# Side-chain fit between a minibinder and a thioredoxin domain-containing protein

A surface that mixes aliphatic side chains with polar groups poses a chemical problem: a binder must shield the nonpolar parts from water without leaving buried polar groups unpaired. The site considered here, a short helical stretch and nearby loops on a thioredoxin domain-containing protein from Planctomycetota, is such a surface. All structures and binding effects below are computed estimates that await experimental testing.

Target sequence: MADFKFLDAESLDTHLTTTAGLQLVHFGSSLVTSCNFMRRSLSIISPEFQGDLQMIEIELQLTQVEVVQRFQVRSLPTILIFKGDQIVERLERILLPAELRQFLQDTVSFHTEPGIVPKPKDQESSS

Starting minibinder, 85 residues: METPEEALINFFFFVINKVEEAKKLGDEELFQEIVDELEEELEDLSDSSYRSDNPKSLYNLMDEFYEALEEARKVLEELKKEQEQ

Here is the predicted structure of the unmutated complex.
Amino acid sequence: MADFKFLDAESLDTHLTTTAGLQLVHFGSSLVTSCNFMRRSLSIISPEFQGDLQMIEIELQLTQVEVVQRFQVRSLPTILIFKGDQIVERLERILLPAELRQFLQDTVSFHTEPGIVPKPKDQESSS
Amino acid sequence: METPEEALINFFFFVINKVEEAKKLGDEELFQEIVDELEEELEDLSDSSYRSDNPKSLYNLMDEFYEALEEARKVLEELKKEQEQ
């Protein structure tokens, strides 16, 4: 069974500081077609990453301006991958399941093996 | 084709980025223009609500947008305090 957890956006900081391992956070809205597509793609591949990272869904509300600004969510869907309280990956476009699988495999491999220190990817990715 | 709900959500993110820019610059006039644009967009969305497949969801989003507008006004008040120093 996929380890998909739903959180309120205000609970995210507490969750990140009290849990170990990589945390994938999908900021989305059920009213946005591309977010529903991304959620489906994540659900398809999530069993392959059980134990490697936890997947979290956040239904973002427009009143949550501080959360949007704090995590620099500039569009929906947005995926952030956290290691502790650090953002180690940011994805601001839809990926097909095969592309998403490769992206997550690389992320897990890169952040669980010593000897490679990634520079933060630029947050200026555009749509 | 973009739904009214998607248009409002996209406009919300445009506004939030502009609010951040105005706050960094301390530019009250830019921020007031942003607030004025928000009020116009809300009126336009109200006029186009008949095109929504789910009008209840659109009205809920409009309520959220109005609350976000109130947050933007709080930022404007903070910018005014900084200008007075």

Each trial alters the parent sequence, meaning the best design so far, and is compared with it. Every change is in the binder, and target residues are identified as such.

## Glutamates of helices 1 and 3

Trial 1 makes Glu6→Asn in helix 1 and Glu67→Ala in helix 3. The starting design has no reliable docked position, so neither glutamate has known partners. The variant is predicted to bind worse and is dropped. It too lacks a reliable position, leaving no contacts to explain the result.

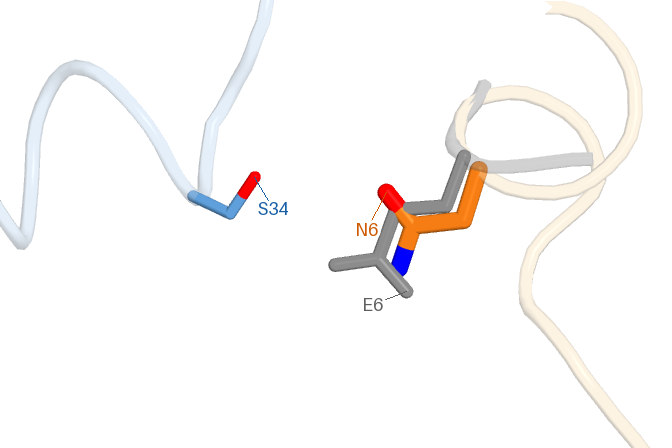
Glu6→Asn near target Ser34, with the old binder laid onto the new pose; in close-ups the old side chain is gray, the new one orange and target residues blue. Dashes in these pictures mark polar contacts in a single prediction; the description keeps to bonds found in a majority of the models.

Trial 2 replaces two other glutamates of still unknown contacts, with Glu20→Gly in helix 1 and Glu64→Gln in helix 3. The pair is predicted to improve binding and is carried forward. The binder now docks: Gln64 hydrogen-bonds to the backbone of target Leu62 and rests against target Leu62 and Thr63, while Gly20 grazes target Gln69. A neutral amide, able to donate hydrogen bonds, may suit this loop better than a carboxylate, although the glycine could also contribute.

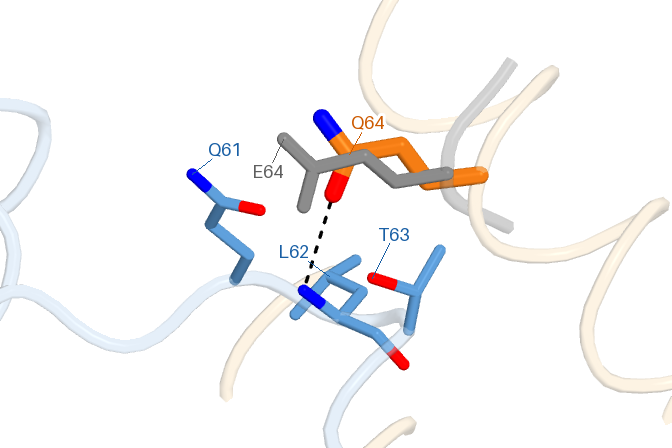
Glu64→Gln beside target Gln61, Leu62 and Thr63.

## The nonpolar face around target Leu62

Trial 3 combines Phe12→His in helix 1 with Leu61→Ile in helix 3. Phe12 lies against target Leu62 and Val65, and Leu61 against target Leu31 and Leu62. The result is expected to be a weaker binder, and the parent sequence stays. Docking becomes uncertain, perhaps because a polar ring or a β-branched chain fits these aliphatic partners poorly.

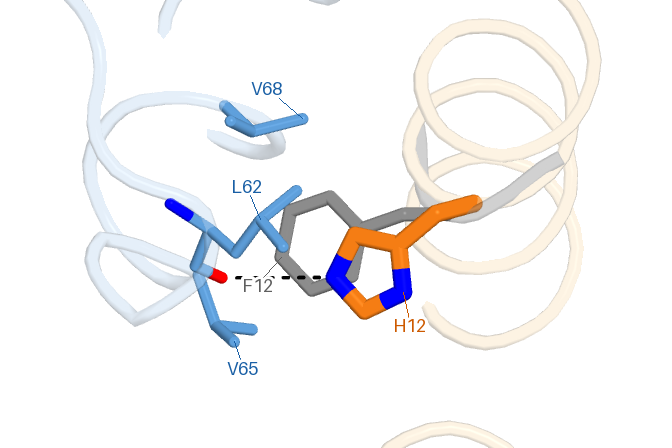
Phe12→His with target Leu62, Val65 and Val68.

In trial 4, Ile9→Met alters a contact with target Val32 and Leu76, and Glu21→Asp shortens a helix 1 residue that only brushes target Arg74. These changes are predicted to impair binding and are discarded. No dependable pose remains; flexible methionine may fill the space less snugly than isoleucine.

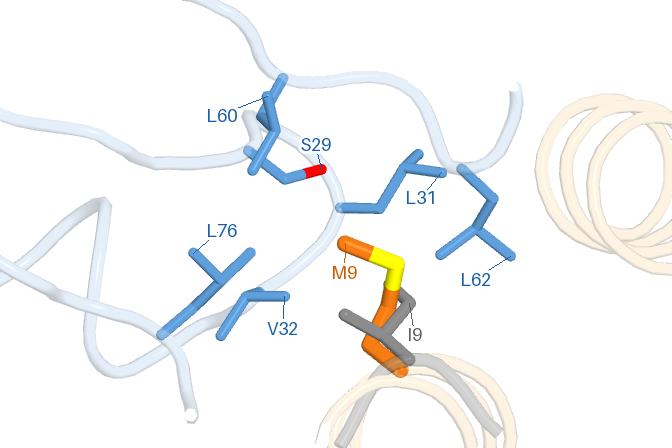
Ile9→Met among target Leu31, Val32, Leu62 and Leu76.

Trial 5 applies Ile9→Phe, Phe12→His and Leu61→Lys to residues that together cover target Leu31, Val32, Leu62, Val65 and Leu76. This variant is far less likely to bind, by the model, and is not kept. It has no settled position. Added bulk, polarity and charge could each disrupt so nonpolar a patch.

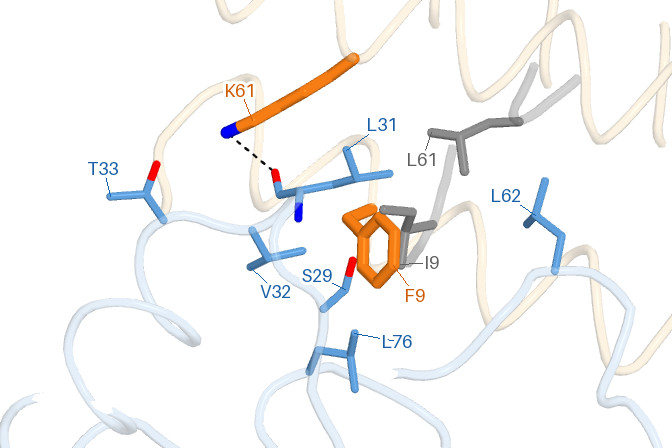
Ile9→Phe and Leu61→Lys near target Leu31, Val32, Leu62 and Leu76.

Trial 6 pairs Phe12→His, at the contact with target Leu62 and Val65, with Glu71→Ile at a helix 3 position that has no stable partner. It is predicted to bind worse, so the parent sequence stands. The pose is again lost. Histidine is common to trials 3, 5 and 6, which casts suspicion on it, though it never appears alone.

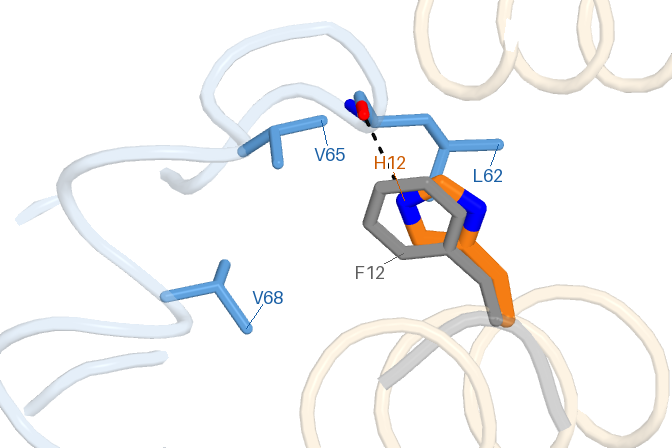
Phe12→His facing target Leu62, Val65 and Val68.

## The middle of helix 1 and its helix 3 neighbors

Trial 7 introduces Phe13→Leu, Ala72→Ile and Val75→Gln. Phe13, in helix 1, spans target Leu60, Leu62, Val68, Val73, Arg74 and Leu76, whereas the two helix 3 residues make no lasting contact. The variant is expected to be a much stronger binder and becomes the parent sequence.

Leu13 gives up target Leu60 and Val73, keeps the other partners and adds target Ser75. Ile72 reaches target Val65, as does the unchanged Glu71, and Gln75 hydrogen-bonds to target Gln69. Ile9 meanwhile trades target Val32 for Leu31. A smaller residue at position 13 may let the binder settle while longer side chains anchor helix 3, but their separate contributions are unknown.

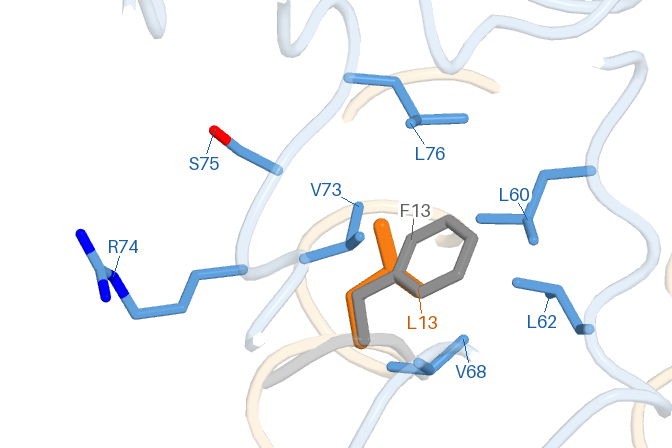
Phe13→Leu with target Leu60, Leu62, Val68, Val73, Arg74, Ser75 and Leu76.

Trial 8 makes Ile9→Leu, where isoleucine meets target Leu31 and Leu76, and Phe65→Asn, where a helix 3 ring covers target Leu62. The pair is predicted to impair binding severely and is rejected. Leu9 contacts target Leu62 and Leu76, and binder Ala68 closes on target Leu62, but Asn65 hardly reaches that leucine. Losing the ring's nonpolar cover is a plausible cause, as is the shift at position 9.

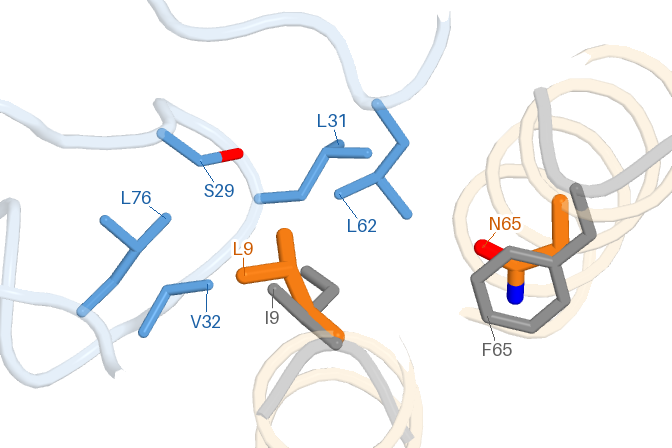
Ile9→Leu and Phe65→Asn near target Leu31, Leu62 and Leu76.

In trial 9, Leu61→Met alters the contact with target Leu31 and Leu62, and Gln75→Thr replaces the hydrogen-bond partner of target Gln69. The design is predicted to bind far worse and is set aside. It no longer docks reliably. Threonine is probably too short to stand in for glutamine, and methionine may add to the loss.

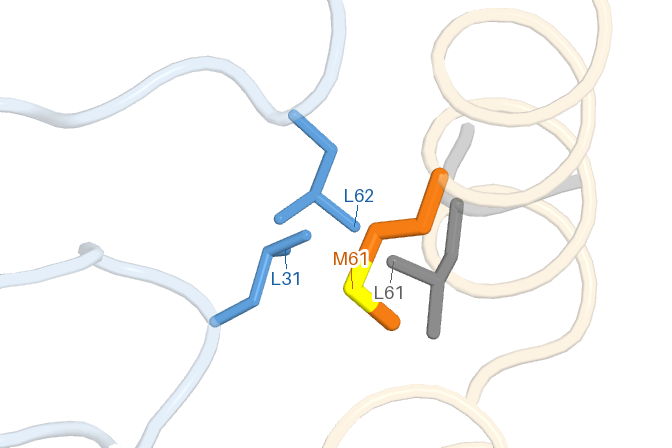
Leu61→Met by target Leu31 and Leu62, with the variant laid onto the earlier design's pose.

## The edge near target Gln69

Trial 10 tests Asn17→Leu and Lys23→Arg in helix 1. Asn17 hydrogen-bonds to the backbone of target Val73, while Lys23 has no steady partner. Predicted binding is essentially unchanged, and the parent sequence is retained. Leu17 lies against target Val68, Gln69, Gln72 and Arg74, Arg23 stays unengaged, and Ile9 loses target Leu31. The new packing may roughly repay the lost interactions.

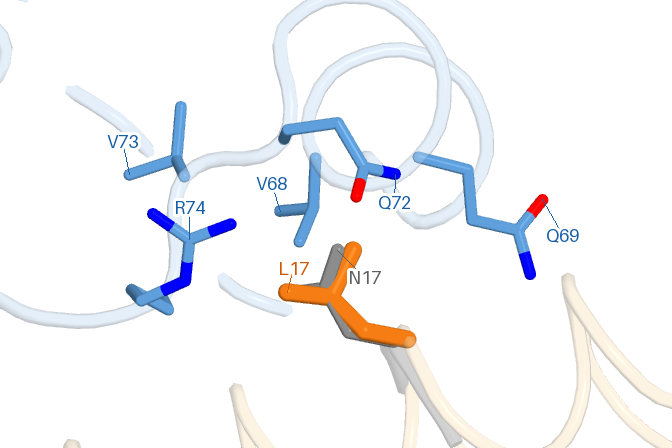
Asn17→Leu with target Val68, Gln69, Gln72, Val73 and Arg74.

Trial 11 joins Ile16→Leu to Gln75→Asn. Ile16, in helix 1, sits against target Val65, Val68 and Gln69, and its backbone hydrogen-bonds to that glutamine, as Gln75 also does. The variant is expected to be a much weaker binder and is dropped. Leu16 keeps the backbone bond but packs only against target Val68, and Asn75 loses contact, although binder Ser57 gains target Leu31. Side-chain shape and reach appear to matter even when chemical class is conserved.

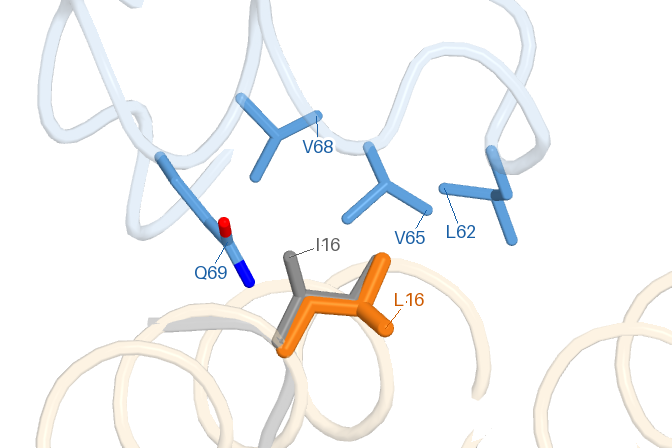
Ile16→Leu beside target Leu62, Val65, Val68 and Gln69.

Trial 12 brings together Phe12→Tyr, Glu67→Ala and Ala68→Ile. Phe12 touches target Leu62, Glu67 rests on target Thr63, and Ala68 skims target Leu62, Thr63 and Val65. By the model, this design is much less likely to bind, and it is not adopted. Its position is unresolved. A buried hydroxyl, lost packing at position 67 or crowding at position 68 could each be responsible.

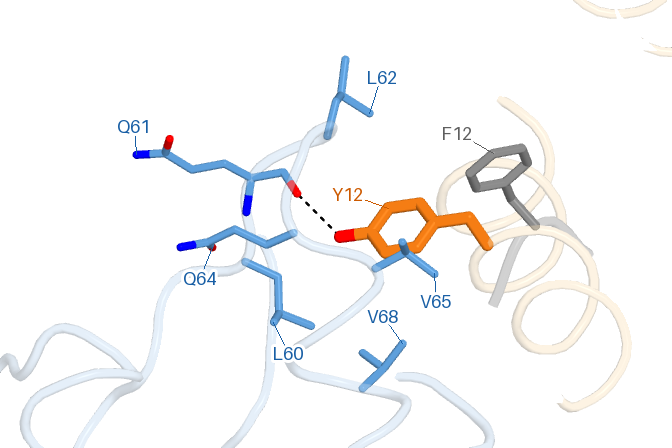
Phe12→Tyr near target Leu60, Leu62, Val65 and Val68.

Trial 13 repeats Ile16→Leu, at the contact with target Val65, Val68 and Gln69, alongside Val19→Tyr, where valine only grazes target Gln69. The changes are predicted to impair binding greatly and are discarded. Tyr19 leans on target Gln69, while Leu16 keeps both valines but loses the glutamine and the backbone bond. Binder Ile9, Glu67 and Glu71 also lose contacts, suggesting that the whole binder is nudged out of place.

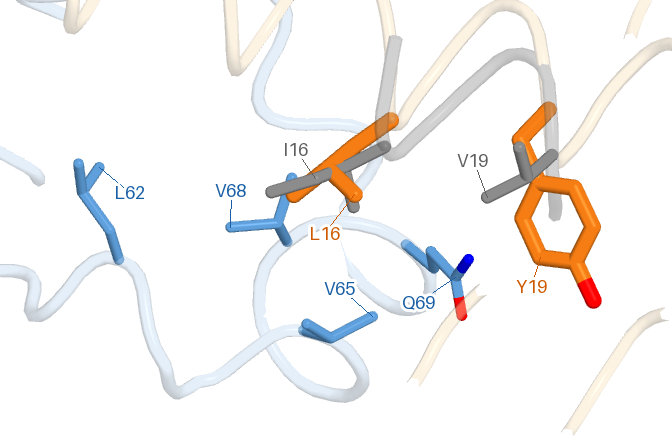
Ile16→Leu and Val19→Tyr with target Val65, Val68 and Gln69.

Trial 14 shortens two helix 3 residues through Ile72→Val and Gln75→Thr, whose partners are target Val65 and Gln69 respectively. It is predicted to bind much worse, leaving the parent sequence in place. Neither new residue holds a contact, and Ile9 loses target Leu31. This end of the helix seems to need long side chains to bridge the gap.

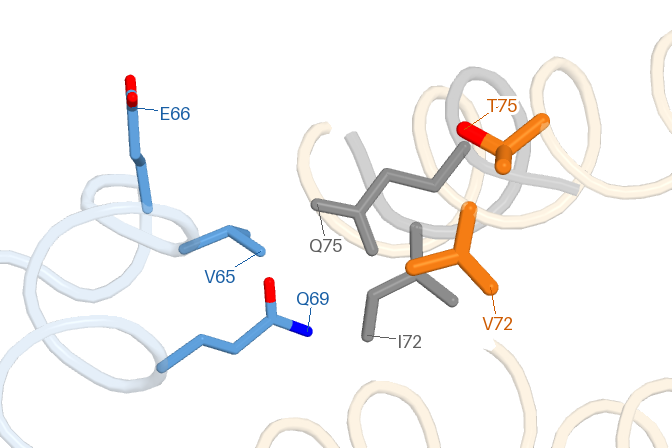
Gln75→Thr and Ile72→Val opposite target Val65, Glu66 and Gln69.

Trial 15 makes Leu13→Asn and Ile16→Val. Leu13 contacts target Leu62, Val68 and Arg74 through Leu76, and Ile16 contacts target Val65, Val68 and Gln69. A far weaker binder is expected, and the variant is rejected. No reliable pose survives, probably because the center of the interface loses nonpolar volume and gains a polar group.

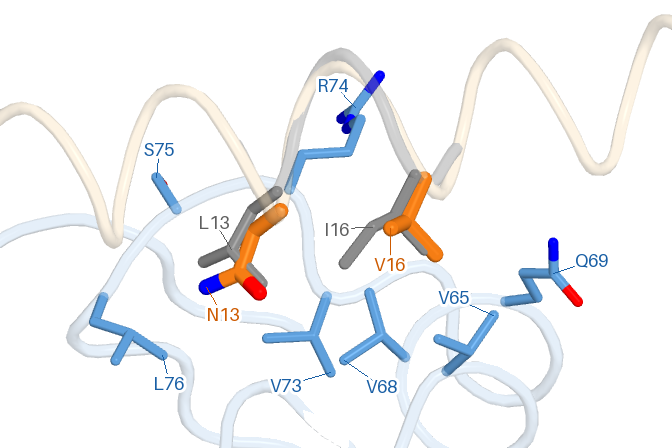
Leu13→Asn and Ile16→Val near target Val65, Val68, Gln69, Arg74 and Leu76.

## Helix 3 over target Thr63 and Val65

Trial 16 combines Pro4→Leu, at an unengaged helix 1 position, with Glu71→Ile, where glutamate now lies against target Val65. The variant is predicted to bind better and becomes the parent sequence. Ile71 covers both target Thr63 and Val65, whose methyl groups should suit an aliphatic neighbor. Leu4 makes no stable contact, though it might favor the helix. Ile71 also appeared in trial 6, but with His12 and before this position touched the target.

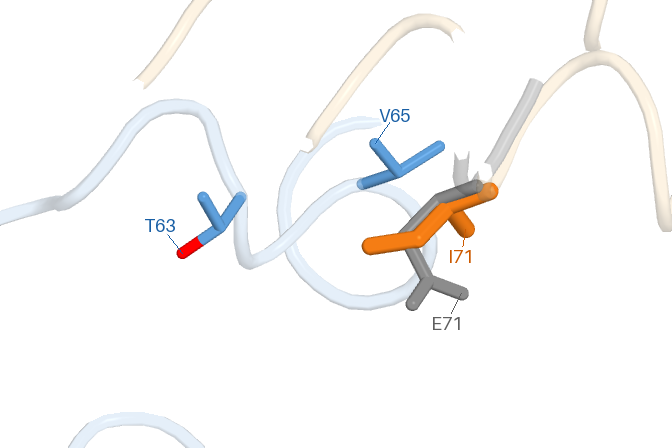
Glu71→Ile against target Thr63 and Val65.

Trial 17 makes Lys24→Gln in helix 1, with Glu67→Gln and Ala68→Tyr in helix 3. Lys24 brushes target Gln72, Glu67 rests on target Thr63, and Ala68 lies just within reach of target Leu62, Thr63 and Val65. The set is predicted to impair binding sharply and is not kept. Tyr68 meets target Val65 and binder Ser57 gains target Leu31, but neither new glutamine engages, and binder Phe65 and Ile71 lose their contacts. The large ring may prop helix 3 away from the surface.

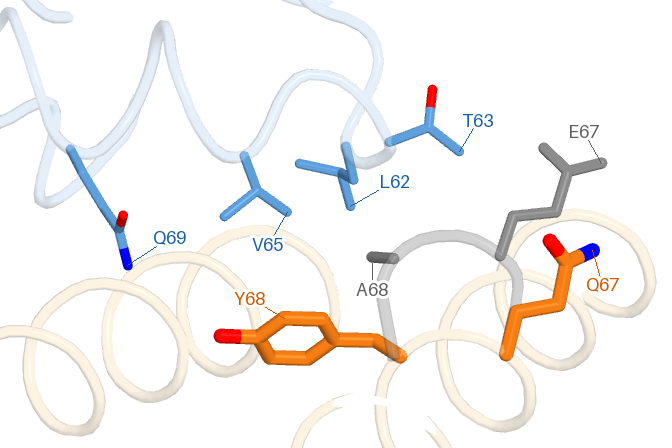
Ala68→Tyr and Glu67→Gln near target Leu62, Thr63, Val65 and Gln69.

## Requirements of the site

The best design overall comes from trial 16 and carries Pro4→Leu, Phe13→Leu, Glu20→Gly, Glu64→Gln, Glu71→Ile, Ala72→Ile and Val75→Gln. It is predicted to bind far better than the starting design, with a confidently modelled interface.

Final sequence: METLEEALINFFLFVINKVGEAKKLGDEELFQEIVDELEEELEDLSDSSYRSDNPKSLYNLMDQFYEALEIIRKQLEELKKEQEQ

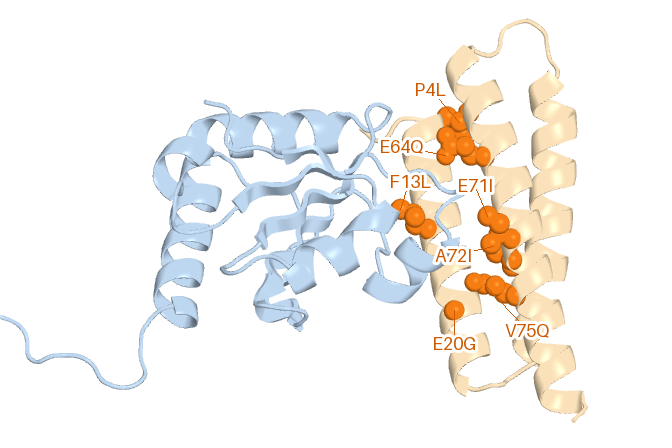
The final complex, with the target pale blue, the binder pale orange and side chains that differ from the start as orange spheres.

The predictions favor a closely fitted nonpolar core. Binder Ile9, Phe12, Leu13 and Phe65 converge on target Leu62, with Ile9 and Leu13 also covering target Leu76. Binder Ile16, Ile71 and Ile72 surround target Val65, and Ile16 extends to target Val68 and Gln69.

Around this core, the modelled interface uses neutral amides. Binder Gln64 hydrogen-bonds to target Gln61 and the backbone of target Leu62, and binder Gln75 to target Gln69. Binder Asn10 and Asn17 bond to the backbones of target Leu76 and Val73 respectively, although leucine appears tolerated at position 17. Binder Glu6 and Glu67 add packing against target Val32 and Thr63 respectively.

Because the changes came in groups, the cautions for individual positions are inferences. The predictions disfavor polar or charged replacements at binder positions 12, 13, 61 and 65, bulk at 68, and shorter side chains at 72 and 75. They also argue against reshaping Ile9, Ile16 or Leu61, even with another hydrophobic residue.